Nanobody design against the 16S rRNA methyltransferase RsmD

The target was bacterial 16S rRNA (guanine(966)-N(2))-methyltransferase RsmD: MRIVGGIYRGKRLKIGRDLEVQPTKNRVREALFDILKDIKEGTFLDLYAGLGTIGLEALSRGAKEVVFVEKREECVKIIEKNLNELGIKRKAKIYCLPAEEALTILSKNGKKFKFIFLDPPYAIILEKLKEILEMIGRHQFLIHGGTLILEHQRAKNIPRIIAPFYLYKQKEYGKSVLSFYKKSAD

The starting nanobody, numbered sequentially along its chain, was: QVQLQESGGGLVQAGGSLRLSCAVSGSTITFDIMDWYRQAPGKQRELVASLILGKSTIYADSVKGRFTITRDNAKNTVYLQMNSLKPEDTAVYYCHALYLPEDDIGDPKHYWGQGTQVTVSS

Modelled complex:
Amino acid sequence: MRIVGGIYRGKRLKIGRDLEVQPTKNRVREALFDILKDIKEGTFLDLYAGLGTIGLEALSRGAKEVVFVEKREECVKIIEKNLNELGIKRKAKIYCLPAEEALTILSKNGKKFKFIFLDPPYAIILEKLKEILEMIGRHQFLIHGGTLILEHQRAKNIPRIIAPFYLYKQKEYGKSVLSFYKKSAD
Amino acid sequence: QVQLQESGGGLVQAGGSLRLSCAVSGSTITFDIMDWYRQAPGKQRELVASLILGKSTIYADSVKGRFTITRDNAKNTVYLQMNSLKPEDTAVYYCHALYLPEDDIGDPKHYWGQGTQVTVSS
């Protein structure tokens, strides 16, 4: 597992031996960031971060700040270790919390993001996913012109509209799909 | 050509009510989303309310419980009922519609009204 672009390109990331975590593959991360524009100086939310490989890639490509949200403490420790080894801990904030609790805290802080990435567990039910996206919309976490990206299984029926977001692009990478949402007014 | 026309704005005292209307003309298109946005002087445009046709509504936290978005299909009009108005609700209110053609996921059609001023005096 390695950073595929930006100023840390080629750096190997620690991934832990005993974790049941499937980090986003190098191929998928490269494709995602080829699609995304204007990463530089943008603020990034890595929700359901896992090992944080998406957020770490964003930092390498010039993101101003990345907020990582991951409830599993062992994954958070790996994110911290990688941030320390890259010397970029000051550009990151980590919430070791369930997504809903972290979003509640972030809303009170008035945080806004240009990019929001979600890689929820494959077992997440659609109703729960809708609740999370609606919460993101109600608190207006995504700025105008921002992009929300959902990684999910190819077989999962993802609605074209989850207010206030609409699906404008999908890309398939093996069994995984990246779904790209914009705000309805964008 | 599709046009959205807002009406119902004006001057109102704090605690009062207004109903904004957004009349759709030039098409019988069923939109996927109808929104109200507002913009106060010197501030960025913010979402007020969003309606998915026949399903659900989303409200900004600042207006939840006070504002209601509804649709009258017969008049092809969307409304924003604004109750318990506060001076901080003062803004230009914009109607927005989104249409997603079924055969082209990457070609959303966006429509905006010209805006209607709402002024809430203390």

All structures and binding outcomes described here were computed, and none was measured.

Trial 1, D32F/D35I/I105Y/G106M, was predicted to be harmful, and the starting design remained the baseline. In CDR1, D32 had rested against target I161 and D35 had hydrogen-bonded to target S184. In CDR3, I105 had touched target L167, while G106 only grazed target Y168. Isoleucine cannot supply the side-chain hydrogen bond at 35, but the variant could not be placed reliably on the target, and no single mutation could be blamed.

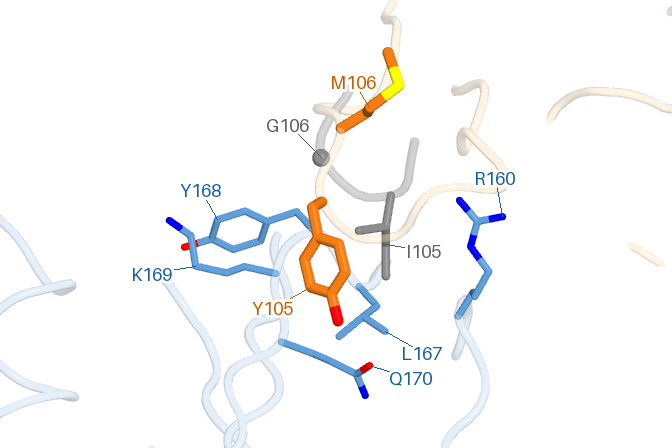
I105Y and G106M laid onto the earlier pose near target L167, Y168 and K169, with old side chains gray, new ones orange and target residues blue. Here and below, any dashes link polar atoms that lie close in one sampled model; only those that persist from model to model count as bonds in the text.

Trial 2, I33P/I52Q/I105V/H110A, was also predicted to be harmful. I33 in CDR1 had contacted target I161 and S184, I52 in CDR2 had met target I161 and A163, and H110 in CDR3 had lain against target Y166 while bonding to the S184 backbone. The mutations trimmed hydrophobic surface and removed the histidine ring, which may have mattered, but the binding pose was too uncertain to tell.

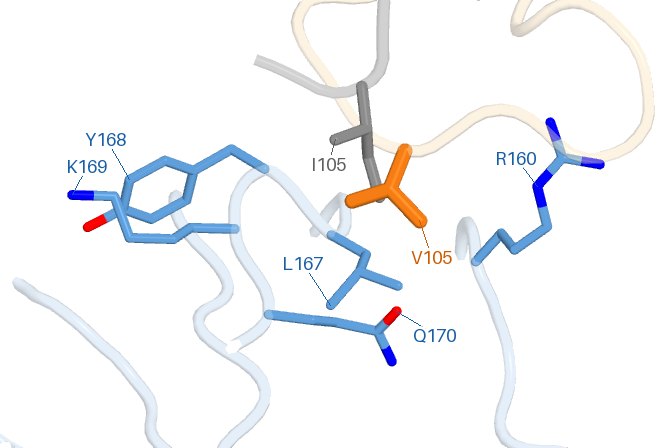
I105V near target L167, Y168 and K169.

In trial 3, I33L/E102P was predicted to be helpful and became the baseline. L33 kept the contacts with target I161 and S184 and added A163, although binder L98 lost touch with S184. Position 102 in CDR3 only brushed target R160 before and after. Leucine may have fitted the hydrophobic patch better, or proline may have stiffened the loop; the two were not tested separately.

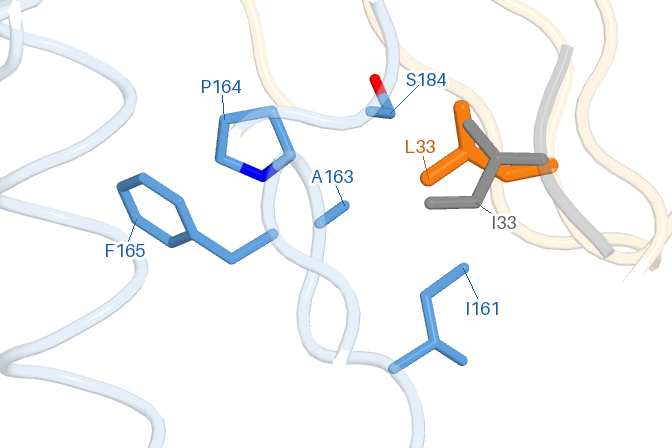
I33L beside target I161, A163 and S184.

Trial 4, D107N, was predicted to be very helpful and was carried forward. Neither residue at this CDR3 position held a lasting contact with the target. Elsewhere, framework Y37 gained a hydrogen bond to the backbone of target A185, and binder H110 gained contact with D186 and a bond to its backbone. The effect appeared indirect: removing a negative charge from an acidic loop may have helped it settle against the target's C-terminal tail.

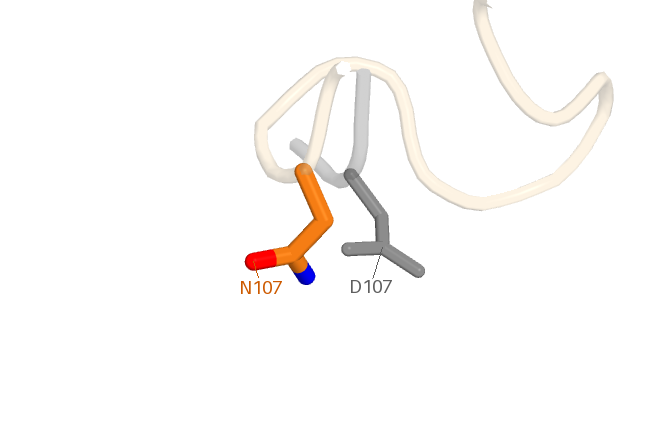
D107N, with no target residue near enough to be drawn.

Trial 5 introduced I52P, which was predicted to be helpful and joined the baseline. Isoleucine had touched target I161 and A163, whereas proline touched only A163. The contacts did not explain the gain, though proline may have held CDR2 in a favorable shape.

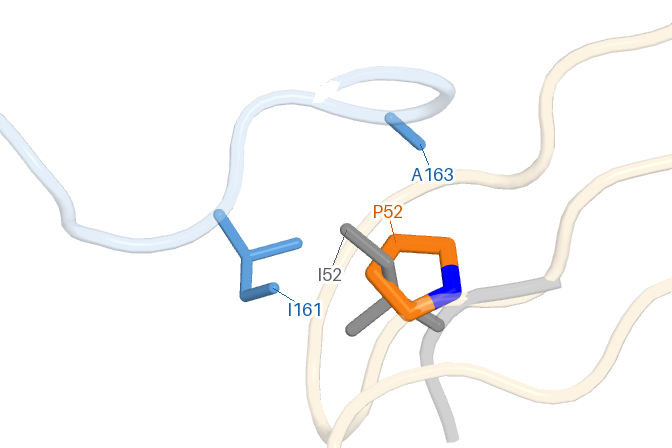
I52P beside target I161 and A163.

L98M, in trial 6, was predicted to be very harmful and was dropped. Methionine kept this CDR3 position's contact with target Y166 and also reached S184. However, binder Y37 and H110 lost their bonds to the backbone of target A185 and D186, and binder S50 lost contact with P164. The longer, more flexible side chain may have shifted its neighbors out of position.

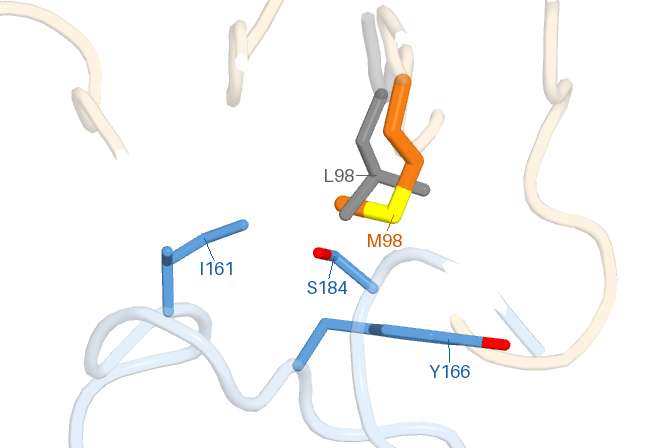
L98M among target I161, Y166 and S184.

Trial 7, L33M/L98I/P101T/P108I, was likewise predicted to be very harmful. M33 traded target S184 for P164, and I98 stayed against Y166. In CDR3, T101 formed a backbone hydrogen bond to target R160, which proline had only skimmed, and I108 extended from Y166 to Y168. Despite further new contacts along the tail, binder D35 and Y37 lost their bonds to S184, and D32 left target I161. The added nonpolar contact apparently did not compensate, though the responsible mutation was not isolated.

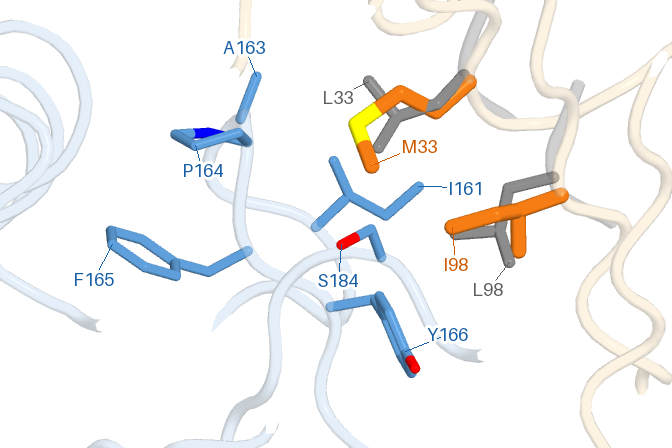
L33M and L98I near target I161, A163, P164, Y166 and S184.

In trial 8, P108L alone was predicted to be very harmful. Proline had rested on target Y166, and leucine reached Y168 as well. Binder Y37 lost its bond to target S184, and H110 lost its bond to the D186 backbone. As with I108, a bulkier residue gained local contact while bonds to the tail gave way, suggesting limited room here.

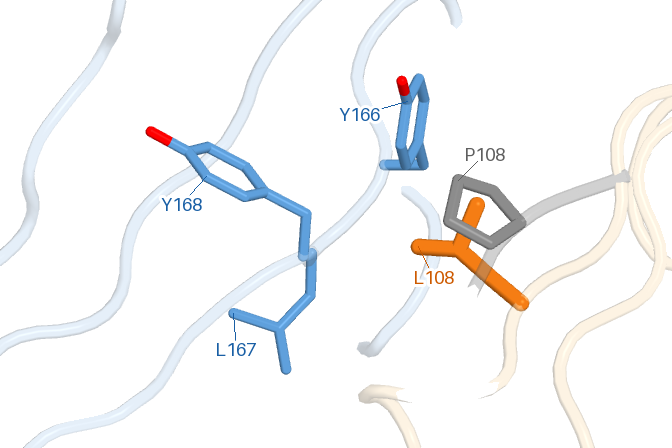
P108L beside target Y166 and Y168.

Trial 9, D32N, was predicted to be harmless, with no clear gain, so the baseline kept D32. Both residues leaned on target I161, although binder L100 lost a backbone hydrogen bond to R160. The charge at 32 seemed dispensable when size and shape were preserved.

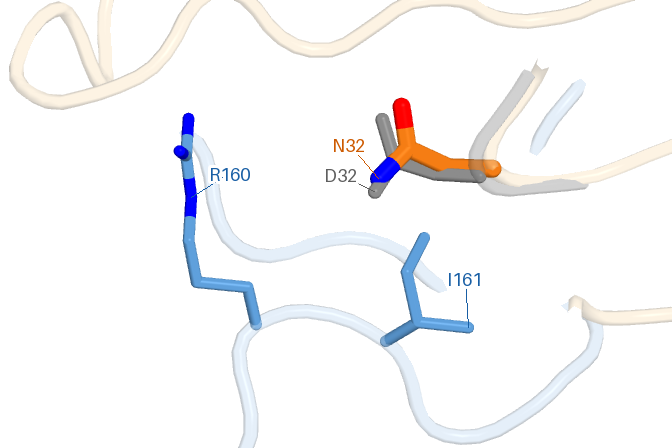
D32N near target R160 and I161.

Trial 10 tested I58Y, which was predicted to be very harmful. In CDR2, isoleucine had sat against target E134, on a helix, and A163, in a loop. Tyrosine kept A163 but exchanged E134 for G137 and P164. Binder L33 lost A163 and S50 lost P164, while H110 picked up A185. The ring may have been too large to fit without displacing nearby residues.

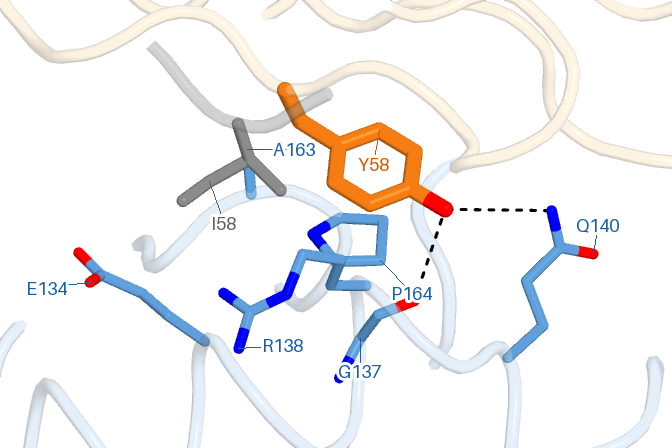
I58Y among target E134, G137, A163 and P164.

I58G, in trial 11, was predicted to be very harmful too. Glycine made no persistent contact with the target, and binder H96 lost its bond to the S184 backbone, although H110 again reached A185. Together with the tyrosine result, this suggested that position 58 needed a medium-sized hydrophobic side chain to fill the space between helix and loop.

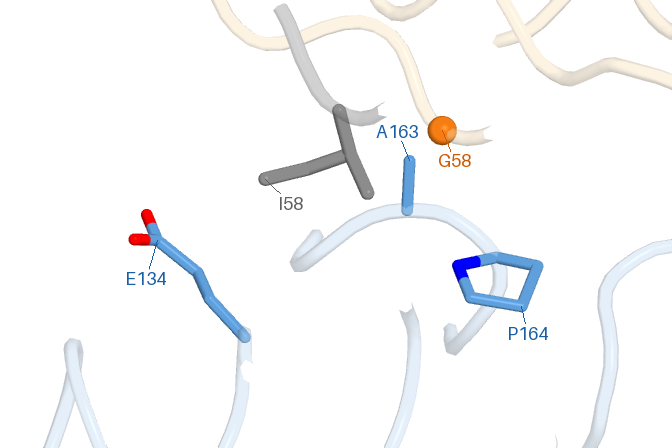
I58G near target E134, A163 and P164.

Trial 12, K55G/S56T/H96Q/P108A, was predicted to be helpful, and all four mutations entered the baseline. In CDR2, position 55 stayed clear of the target, while T56 lay against and hydrogen-bonded to target E134, which serine had scarcely reached. In CDR3, Q96 preserved the bond to the target S184 backbone but lost histidine's other contact with that residue, and L98 regained its own. A108 stayed on Y166, showing that proline was not essential there. The E134 bond was a plausible contributor, but credit could not be assigned.

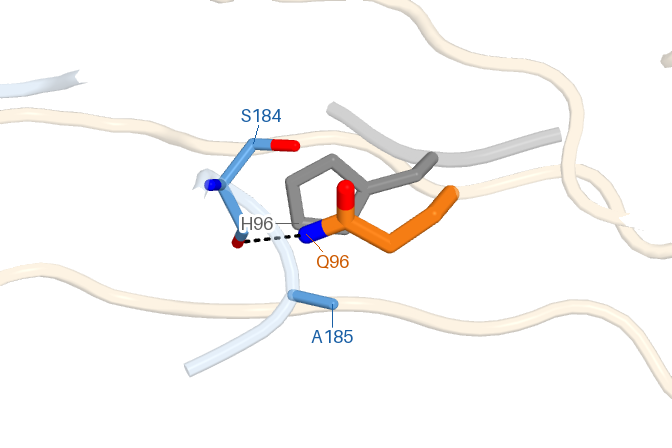
H96Q beside target S184 and A185.

In trial 13, I105T/A108E was predicted to be very harmful. I105 had by then spanned L167, Y168 and K169 of the target strand, and threonine retained only Y168. E108 added a hydrogen bond to Y166 and Q96 moved against S184, but binder D35 and Y37 lost their bonds to S184, and Y37 also lost its bond to A185. Reduced hydrophobic cover at 105, or extra bulk and charge at 108, could have been responsible.

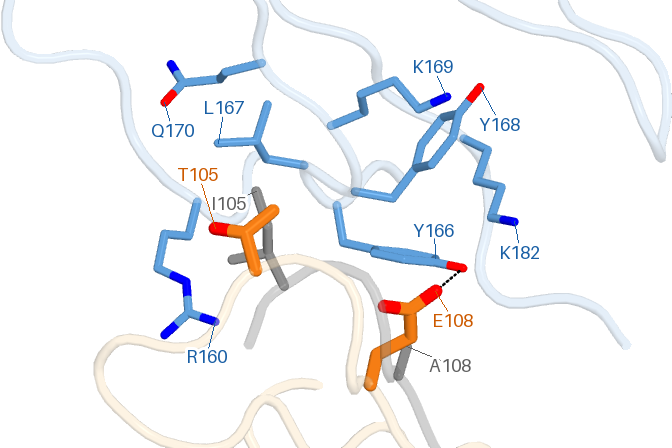
I105T and A108E along target Y166, L167, Y168 and K169.

Trial 14, S50M/T56N/Y59W/H110Y, was predicted to be very harmful as well. In CDR2, S50 had touched target P164, T56 had bonded to E134, and Y59 had lain at the fringe of R138. H110 had hydrogen-bonded to target Y166 and the backbone of S184 and D186. Crowding by the larger side chains was possible, but no dependable pose emerged to show it.

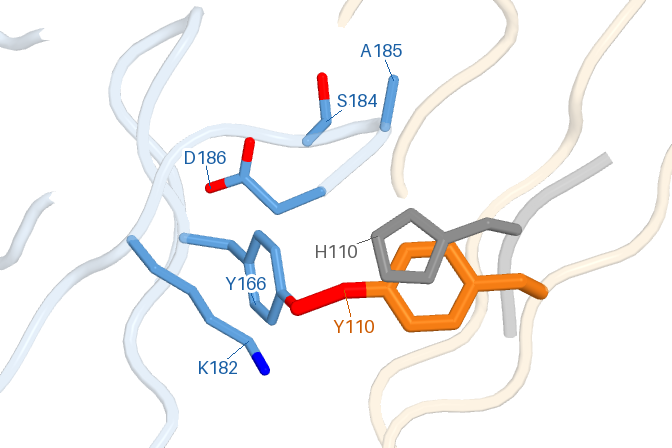
H110Y near target Y166, S184, A185 and D186.

P52E/H110E, in trial 15, was predicted to be harmful. E52 kept target A163, bonded to its backbone and reached I161. E110 still bonded to Y166 but exchanged histidine's bonds to the S184 and D186 backbone for one to A185. Framework R45 gained a salt bridge with target D186 and Q96 a bond to S184, while D35 lost its bond to S184 and Y37 lost its hold on A185. Negative charges beside a hydrophobic patch and an acidic tail may have outweighed the new bonds.

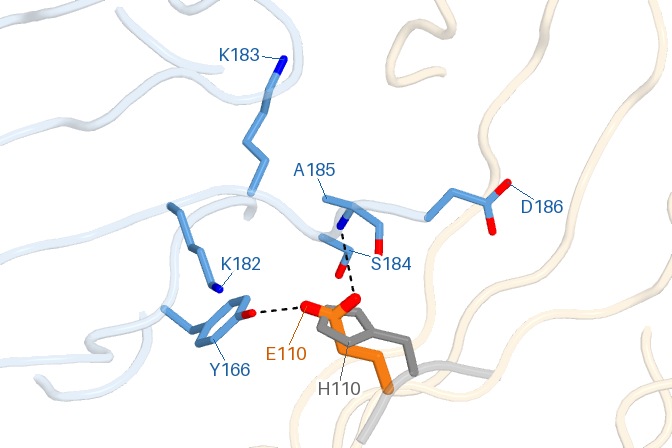
H110E near target Y166, S184, A185 and D186.

Trial 16, D32E/S50N/L98H/P102L, was predicted to be very harmful. The original residues had touched target I161, P164, Y166 with S184, and, marginally, R160, respectively. A polar histidine at 98 may have suited the site less well than leucine, but the complex could not be modelled with confidence, leaving the cause open.

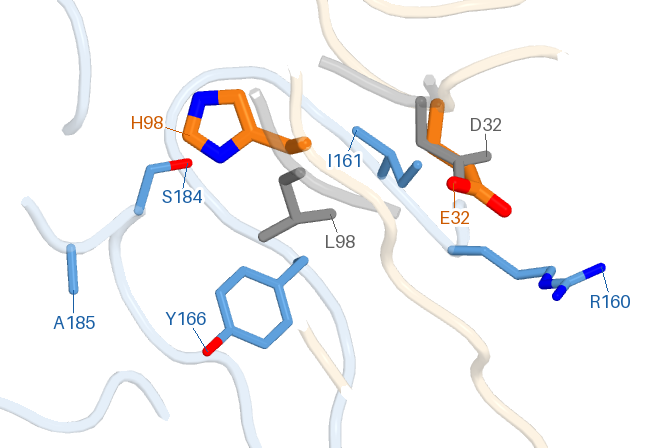
L98H and D32E near target R160, I161, Y166 and S184.

In trial 17, L100A/H110M was predicted to be harmful. A100 in CDR3 kept the backbone bond to target R160 but lost leucine's contacts with R160, I161 and Y166. M110 merely touched S184, with none of histidine's hydrogen bonds. Binder D32 gained a salt bridge with R160 and Q96 engaged S184 more closely, apparently without offsetting those losses. Either mutation could have accounted for the decline.

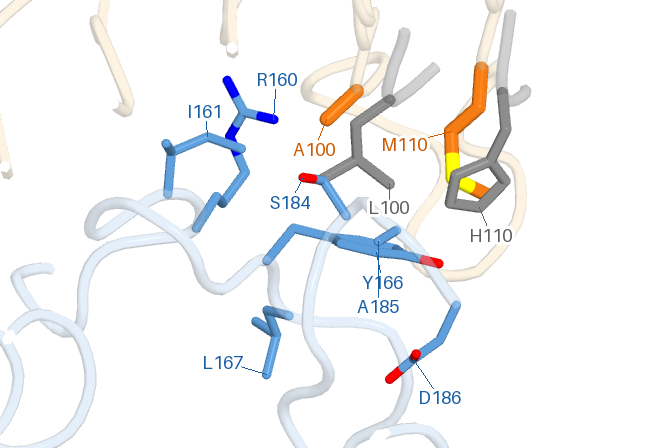
H110M and L100A near target R160, I161, Y166, S184 and D186.

Trial 18, Y59F, was predicted to be harmless but no improvement, and the baseline stood. Both rings made only glancing contact with target R138, so the hydroxyl seemed to contribute little.

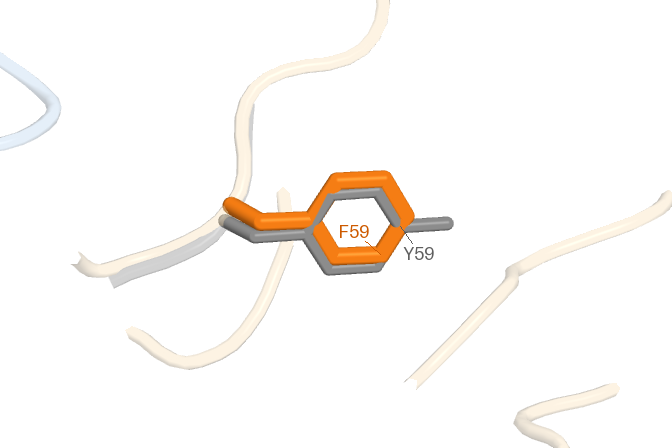
Y59F, with no target residue within drawing range.

The best design was the one from trial 12, carrying I33L/I52P/K55G/S56T/H96Q/E102P/D107N/P108A. It was predicted to be a large improvement on the start and had a confidently modelled interface.

Its sequence was: QVQLQESGGGLVQAGGSLRLSCAVSGSTITFDLMDWYRQAPGKQRELVASLPLGGTTIYADSVKGRFTITRDNAKNTVYLQMNSLKPEDTAVYYCQALYLPPDDIGNAKHYWGQGTQVTVSS

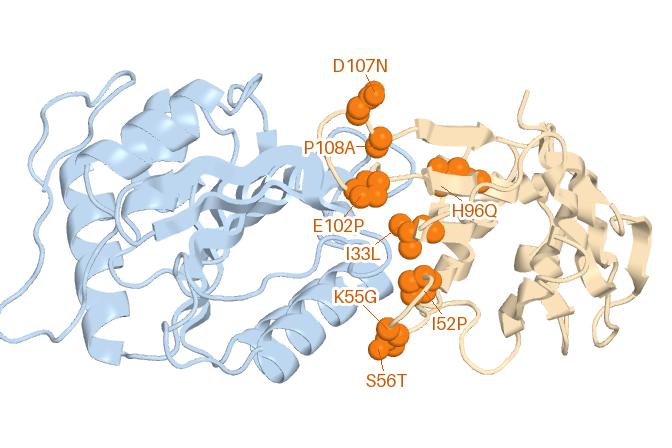
The whole final complex, with the target pale blue, the binder pale orange and the side chains that differ from the start as orange spheres.

Overall, the predictions favored a binder that held the target's tail, S184 to D186, through hydrogen bonds from D35, Y37, Q96 and H110. Several harmful variants lost some of these bonds even as they gained contacts elsewhere. Every replacement of H110 fared worse, though always alongside other mutations. The target's hydrophobic surface from I161 to Y168 was best matched by aliphatic residues: leucine at 33, 98 and 100, isoleucine at 105, proline at 52, and a compact alanine or proline at 108. At the target helix, the favored design used isoleucine at 58, threonine at 56 against E134, and framework D61 against R138 and H139.

Single mutations gave the firmest guidance. They favored asparagine over aspartate at 107 and proline over isoleucine at 52, and tolerated conservative changes at 32 and 59. They argued against methionine at 98, leucine at 108, and either an aromatic ring or a missing side chain at 58.